User: How does this 65-residue minibinder sit on its target, a transcriptional regulator from Bacillota, or possibly one domain of it?

Target: MLFSDITDCEMLVYRCIQEADNEIGLVGIMDELEKKYQKDWKRSTVCTFIAHLIEKGYVNGRREGRVFYYSSAINDKKFLEAQVKQFMNFWFDGSLEELVQYACLAKGISKKNAAEVVAAIKELEKK

Starting design: SILDKFHDFLEENGFSDEEIELLMQAFAQYAKSGDEEALIAMLEEFNPREREDLLYFIRLAFEQQ

Computed backbone of the complex, before any changes:
Amino acid sequence: MLFSDITDCEMLVYRCIQEADNEIGLVGIMDELEKKYQKDWKRSTVCTFIAHLIEKGYVNGRREGRVFYYSSAINDKKFLEAQVKQFMNFWFDGSLEELVQYACLAKGISKKNAAEVVAAIKELEKK
Amino acid sequence: SILDKFHDFLEENGFSDEEIELLMQAFAQYAKSGDEEALIAMLEEFNPREREDLLYFIRLAFEQQ
Repeated sequence: MLFSDITDCEMLVYRCIQEADNEIGLVGIMDELEKKYQKDWKRSTVCTFIAHLIEKGYVNGRREGRVFYYSSAINDKKFLEAQVKQFMNFWFDGSLEELVQYACLAKGISKKNAAEVVAAIKELEKK
Repeated sequence: SILDKFHDFLEENGFSDEEIELLMQAFAQYAKSGDEEALIAMLEEFNPREREDLLYFIRLAFEQQ
């Protein structure tokens, strides 16, 4: 990904792990990749992506017998905030107003209502 | 990467899918933390020949760093 030290493929695997309600095993990750991202990667491929995420410090593995369960090893909220900040800086030159305007329009919010949201942000920024 | 080379080594030497996941994740953890004791303890679950081959690969990999 442009905004992290992990690849796009590794990001999809990380996303499956951090979105899990609890820990998730390899087969569960493969199922989520297929259902949510239409990736039918082989077990060996997903295993390698998980290993890279562990090495890079994004994922922890917990062993129970001969089965592994995976969970996020990072502060997921801070990682998300950093992704948004980098996206905003790259596409909108750090303009929060532009980011919000495009987010509103992308969500199908009317131009009029999007402008009201942007105006509220400008008011908060005056202080 | 060394993780990719280890994976190839494990496949070429006929380790099962379950064994490969076990070894890959333990090796990734060692690469992250440097905790050699945990990796060696896990290798004792393998027969002596497999253990020697695994130790040889791991030592060779870290000599090249």

Expert: Mostly through helix 2. Binder Gln25 lies among target Ala51, Ile54, Phe68 and Tyr70, while binder Glu21 forms a salt bridge with target Arg43. Helix 1 rests Leu3 against target Ala51, His52 and Glu55, and Glu45, in a binder loop, pairs with target Arg63 and Arg66. All structures and binding effects here are computed, not measured.

User: What does Leu22→Tyr/Gln25→Met/Gln29→Met do to the binder?

Expert: It is predicted to boost binding and becomes the running best. Tyr22 keeps leucine's contacts, adds a hydrogen bond to target Arg63 and reaches target Arg66. Met25 trades hydrogen bonds to the target backbone for packing that extends to target Ile50, and Met29 meets target Gly61 and Phe68. Methionine plausibly suits this largely nonpolar patch, though no substitution can be credited alone.

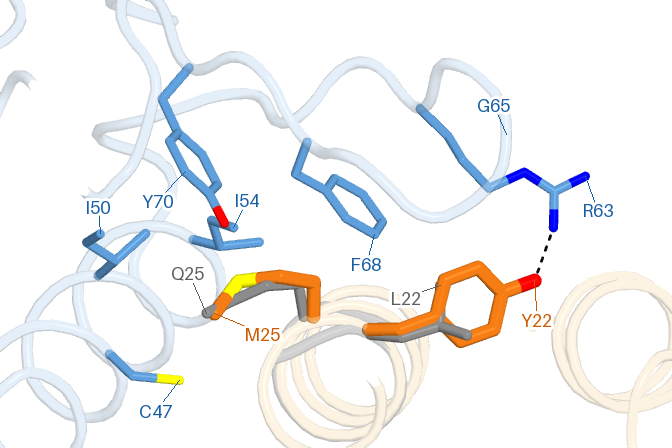
Gln25→Met and Leu22→Tyr (old side chains gray, new orange) near target Ile50, Arg63 and Phe68 (blue). Dashes in these pictures mark polar contacts in a single prediction; the text follows the consensus of the predictions, so the two can differ.

User: What about Glu21→Gln/Met24→Arg?

Expert: Binding is predicted to diminish sharply. Gln21 removes the charge that paired with target Arg43, and Arg24 puts a charge where methionine lay against target Cys47. Either could hurt, but the variant cannot be placed reliably, so its contacts are unknown.

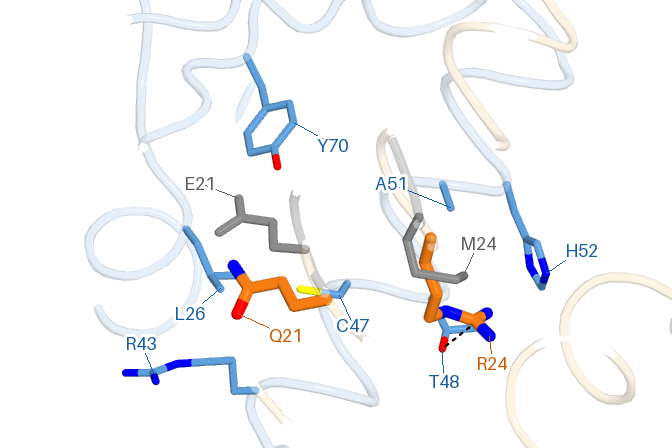
Glu21→Gln/Met24→Arg with target Arg43, Cys47 and Tyr70.

User: And Glu21→Ile/Tyr22→Gln?

Expert: This is predicted to diminish binding greatly. Ile21 still touches target Leu26 and Cys47 but cannot keep glutamate's salt bridge to target Arg43 or hydrogen bond to target Tyr70. Gln22 bonds to the backbone of target Arg66 but leaves target Arg63. These lost polar links may explain the drop.

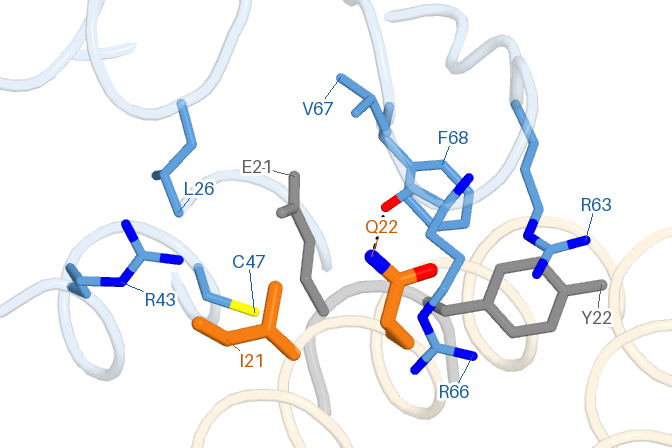
Glu21→Ile/Tyr22→Gln with target Arg43, Arg63 and Arg66.

User: How does Ser1→Thr/Ala28→Lys fare?

Expert: Predicted binding diminishes steeply, and no dependable placement emerges. Ser1 only grazed the target, but Ala28 sat against target Ala51 and Ile54, where a long, charged lysine probably fits poorly.

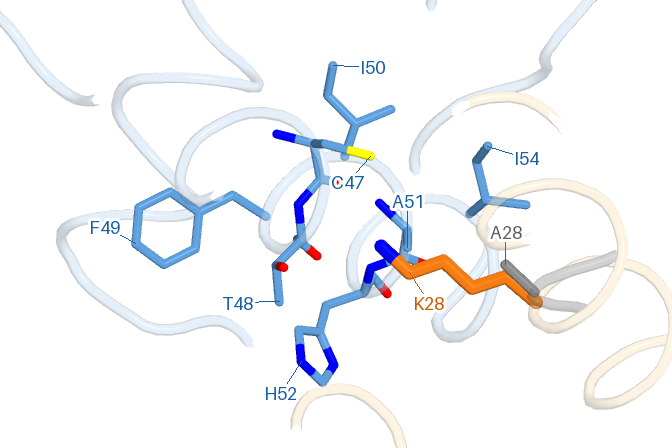
Ala28→Lys, overlaid on the earlier pose, near target Ala51 and Ile54.

User: What happens with Leu3→Gln/Phe46→Thr?

Expert: It is predicted to diminish binding strongly. Gln3 keeps leucine's neighbours and adds hydrogen bonds to target Glu55 and the His52 backbone, while Thr46 loses a faint contact with target Arg66. Elsewhere, binder Met25 and Met29 lose some packing, which the new bonds apparently do not offset.

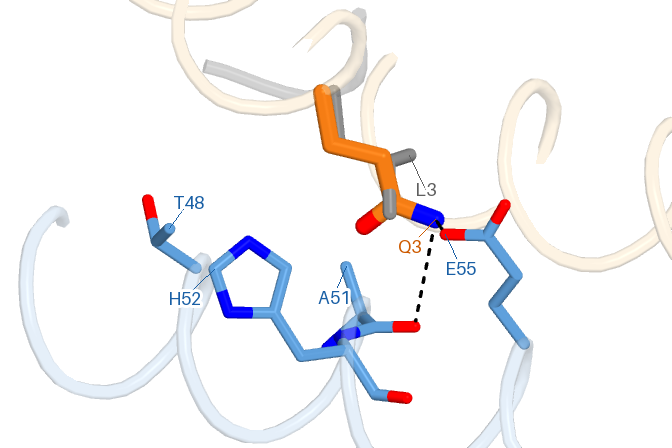
Leu3→Gln beside target Ala51, His52 and Glu55.

User: And Glu18→Asp/Met29→Val/Glu45→Trp?

Expert: Binding is predicted to diminish. Asp18 gains a salt bridge to target Arg43, but the shorter Val29 no longer reaches target Gly61 and Phe68. Trp45 leans on target Arg66, probably a poor exchange for glutamate's salt bridges to target Arg63 and Arg66.

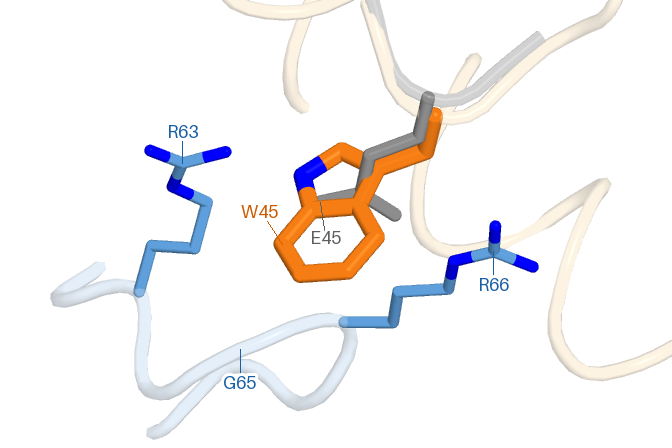
Glu45→Trp beside target Arg63, Gly65 and Arg66.

User: What of Leu3→Tyr/Glu11→Val/Lys32→Met?

Expert: Predicted binding is about unchanged, so the running best stays. Tyr3 adds a hydrogen bond to target Glu55, while binder Asp4 loses one to target His52. Met32 still touches target Glu55, and position 11 hardly engages either way. Gains and losses may cancel.

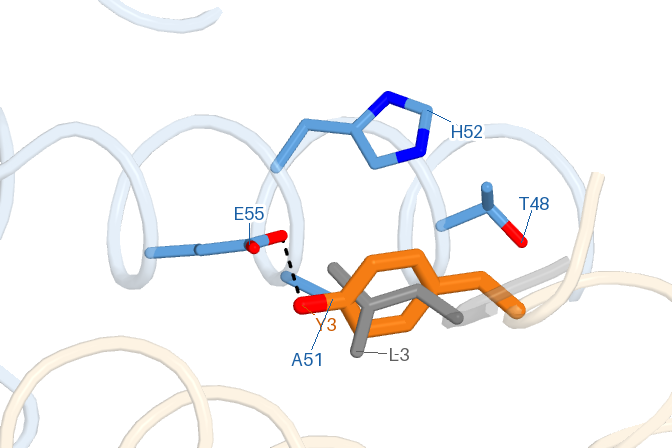
Leu3→Tyr beside target Ala51, His52 and Glu55.

User: How about Lys32→Val/Met42→Asn?

Expert: This variant is predicted to boost binding, and both substitutions carry forward into the running best. Where Lys32 touched target Glu55 and Gly57, compact Val32 nestles against target Ala51, His52 and Glu55. The binder shifts: Leu3 leaves that patch for target Ser44, and Asp4 gains a salt bridge to target Lys42 and a hydrogen bond to target Ser44. Position 42, in binder helix 3, remains peripheral, but either substitution could contribute to the move.

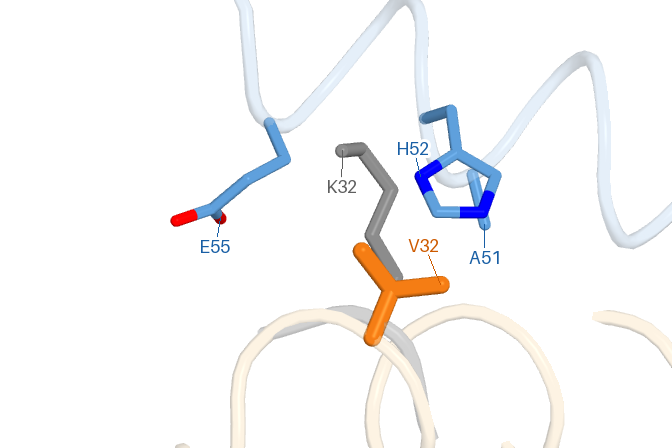
Lys32→Val, with the old binder overlaid on the new pose, near target Ala51, His52 and Glu55.

User: What does Tyr22→Gln/Val32→Thr do?

Expert: It is predicted to diminish binding severely. Gln22 hydrogen-bonds to target Arg66 but gives up the ring's packing against target Val67 and Phe68. Thr32 keeps valine's neighbours while replacing a methyl with a hydroxyl. Reduced nonpolar contact is a plausible cost at both sites.

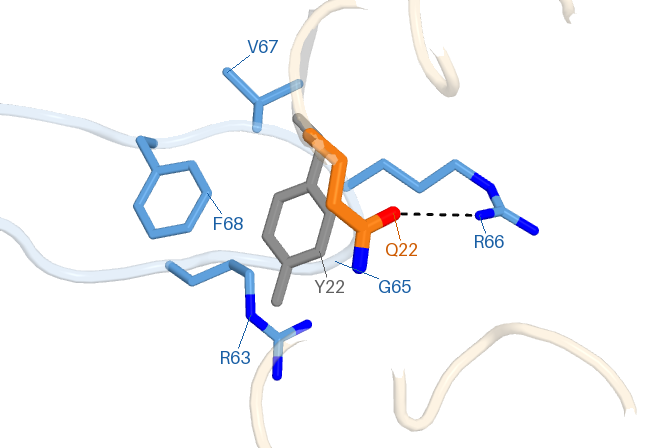
Tyr22→Gln among target Arg63, Arg66, Val67 and Phe68.

User: And Ser1→Gly/Glu44→Asp?

Expert: Modelled binding holds level, and the running best is kept. Position 1 has no lasting target contact either way. Asp44 preserves the salt bridge from helix 3 to target Arg63, suggesting that charge matters more here than length.

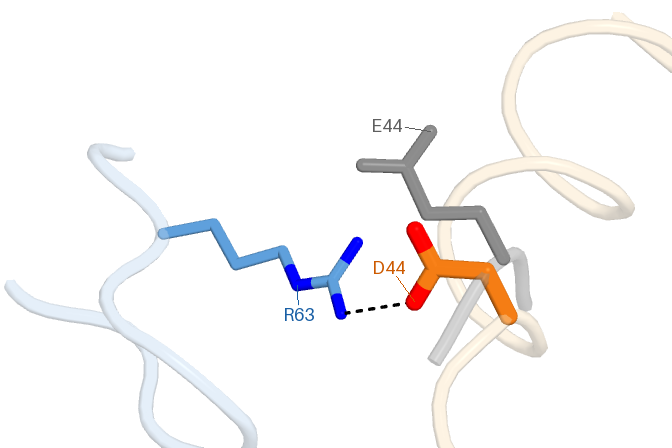
Glu44→Asp beside target Arg63.

User: What about Asp4→Pro/Ala26→Ile/Ala28→Val?

Expert: Binding is predicted to diminish greatly. Ile26 presses on target Phe68 and Val28 adds target Thr48, but Pro4 forfeits aspartate's links to target Lys42 and Ser44. Proline may also disturb helix 1, and the bulkier helix 2 may sit less well.

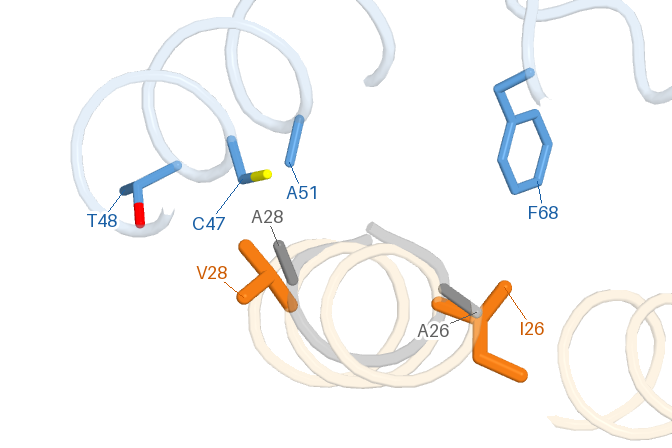
Ala28→Val and Ala26→Ile near target Cys47, Thr48 and Phe68.

User: How does Tyr22→Trp/Val32→Phe/Phe46→Met compare?

Expert: Predicted binding diminishes sharply. Trp22 loses target Arg63 and Val67, Phe32 exchanges target Glu55 for Thr48, and Met46 only skims target Arg66, where phenylalanine rested. The larger side chains at 22 and 32 may fit less snugly, though their effects are not separated from that of Met46.

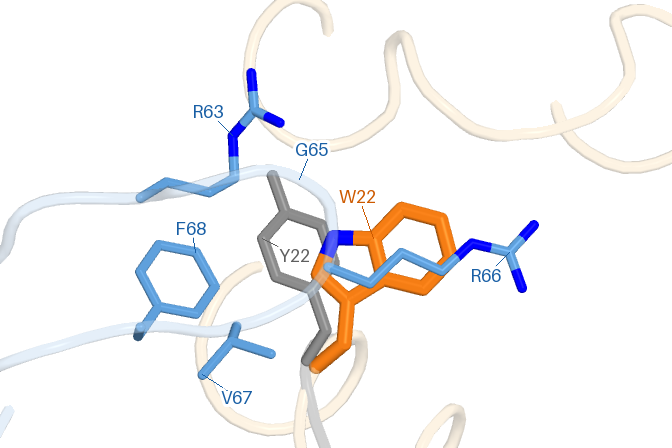
Tyr22→Trp near target Arg63, Arg66 and Phe68.

User: And Leu3→Phe/Glu21→Pro/Ala41→Leu?

Expert: These are predicted to diminish binding. Phe3 touches target Ser44 as leucine did, and Leu41 stays marginal. Pro21 contacts target Arg43 instead of Leu26. Lacking a backbone amide hydrogen, it may distort helix 2, where Met24 and Met29 both lose contacts.

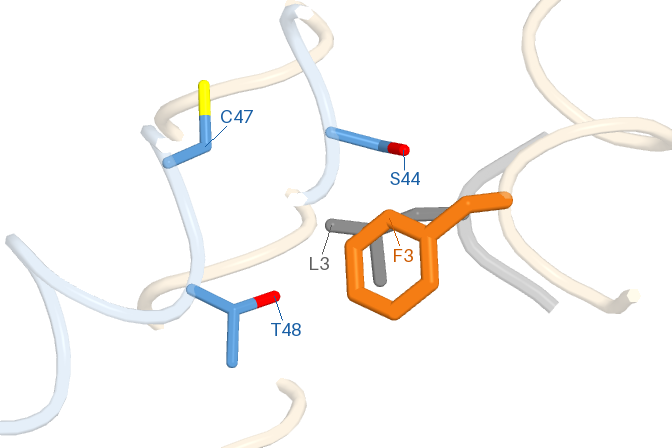
Leu3→Phe near target Ser44, Cys47 and Thr48.

User: What comes of Ile20→Met/Glu21→Arg/Glu45→Gln?

Expert: Diminished binding is predicted. Met20 stays at the fringe, while Arg21 brings a positive charge close to target Arg43. Gln45 keeps a backbone hydrogen bond to target Arg66, but both it and binder Glu44 lose their salt bridges to target Arg63. Poorer charge matching is a likely cause.

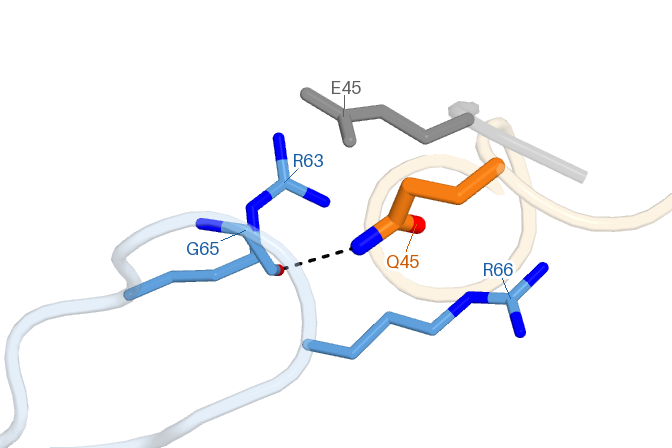
Glu45→Gln beside target Arg63, Gly65 and Arg66.

User: What about Leu3→His/Tyr22→Met/Met25→Phe?

Expert: The variant is predicted to diminish binding heavily, and its position is too uncertain to assign contacts. It removes the tyrosine ring from target Arg63 through Phe68, and rigid Phe25 may not fit where flexible methionine lay among target Cys47, Ile50 and Tyr70. His3 also alters the side chain that faced target Ser44.

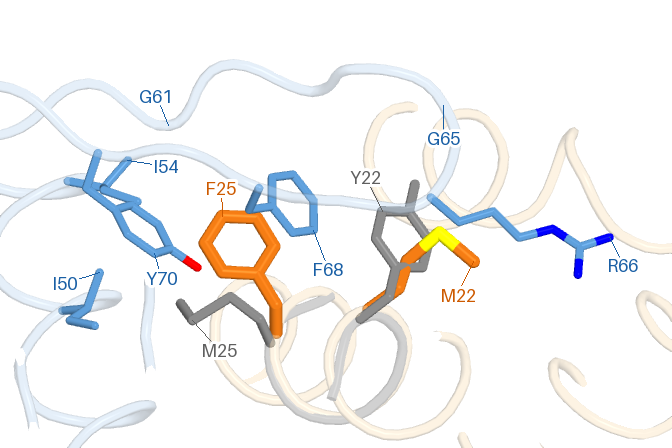
Met25→Phe and Tyr22→Met, overlaid on the earlier pose, near target Ile50, Phe68 and Tyr70.

User: And His7→Arg/Met25→Thr/Val32→Arg?

Expert: Binding is predicted to diminish steeply. Arg7 gains a hydrogen bond to target Thr48, and Thr25 one to target Tyr70, but threonine no longer reaches target Cys47, Ile50 or Ala51. Arg32 leaves target Ala51 and His52, and the binder shifts, returning Leu3 there and breaking Asp4's links. The new bonds seem insufficient to replace what is lost.

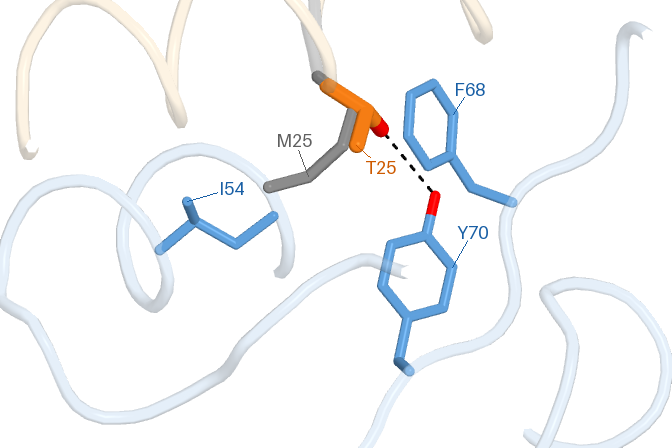
Met25→Thr, with the old binder overlaid on the new pose, near target Ile54, Phe68 and Tyr70.

User: How does Glu18→Asp/Asn42→Ala/Phe46→Met fare?

Expert: It is predicted to diminish binding. Binder positions 18 and 42 had little contact to lose. Met46 lets go of target Arg66, and binder Tyr22, Met29 and Glu44 each shed some packing, which suggests a looser fit on that side.

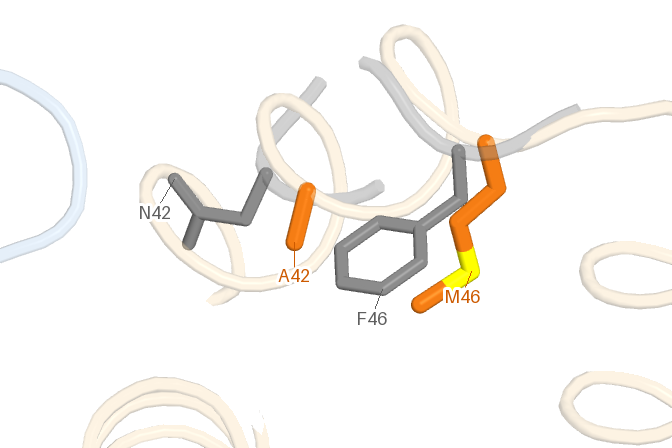
Asn42→Ala and Phe46→Met, with the old binder overlaid on the new pose and no target residue close enough to draw.

User: What of Val32→His/Glu44→Ala/Phe46→Met?

Expert: Predicted binding is greatly diminished. His32 keeps valine's contacts and adds a hydrogen bond to target Glu55, and Met46 still lies against target Arg66. Ala44 loses the salt bridge to target Arg63, the clearest loss, though not necessarily the only cause.

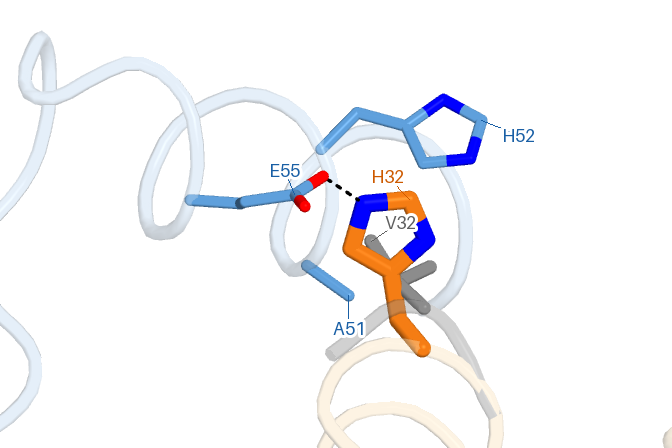
Val32→His beside target Ala51, His52 and Glu55.

User: And Ala41→Leu/Glu44→Lys/Phe46→Leu?

Expert: This is predicted to diminish binding strongly. Lys44 reverses the charge that paired with target Arg63 and makes no lasting contact. Leu46 merely brushes target Arg66, and Leu41 adds little. The hold on both arginines probably suffers.

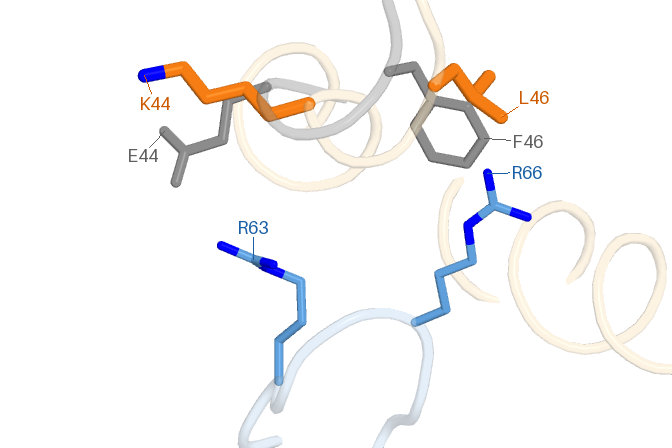
Glu44→Lys and Phe46→Leu near target Arg63 and Arg66.

User: Which design is best overall?

Expert: The one carrying Leu22→Tyr/Gln25→Met/Gln29→Met/Lys32→Val/Met42→Asn. Together these are predicted to boost binding greatly over the start, with a confidently modelled interface.

Final design: SILDKFHDFLEENGFSDEEIEYLMMAFAMYAVSGDEEALIANLEEFNPREREDLLYFIRLAFEQQ

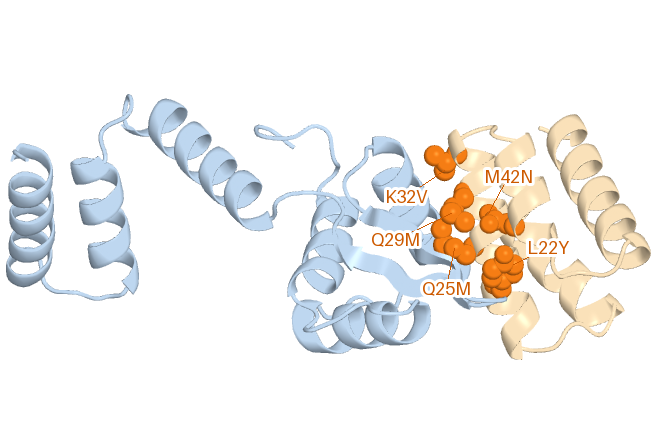
The final complex, with the target pale blue, the binder pale orange and side chains changed from the start as orange spheres.

User: What does this target want from a binder?

Expert: The predictions favor a nonpolar face on helix 2: flexible Met25 and Met29 over target Ile50, Ile54 and Phe68, small Ala28 against target Cys47, and compact Val32 by target Ala51 and His52. Tyr22 spans target Arg63, Arg66, Val67 and Phe68, and every variant replacing it fares far worse.

Around that face, they favor acidic side chains opposite the target's positive charges: Asp4 by target Lys42, Glu19 by target Arg66, and Glu45 plus glutamate or aspartate at 44 by target Arg63. They also favor keeping binder Glu21, and Phe46 against target Arg66.

They disfavor positive charge at binder positions 21 and 44, proline in the contacting helices, bulk at 28, and trading nonpolar packing for hydrogen bonds. Because the substitutions come in groups, each single-position preference remains an inference.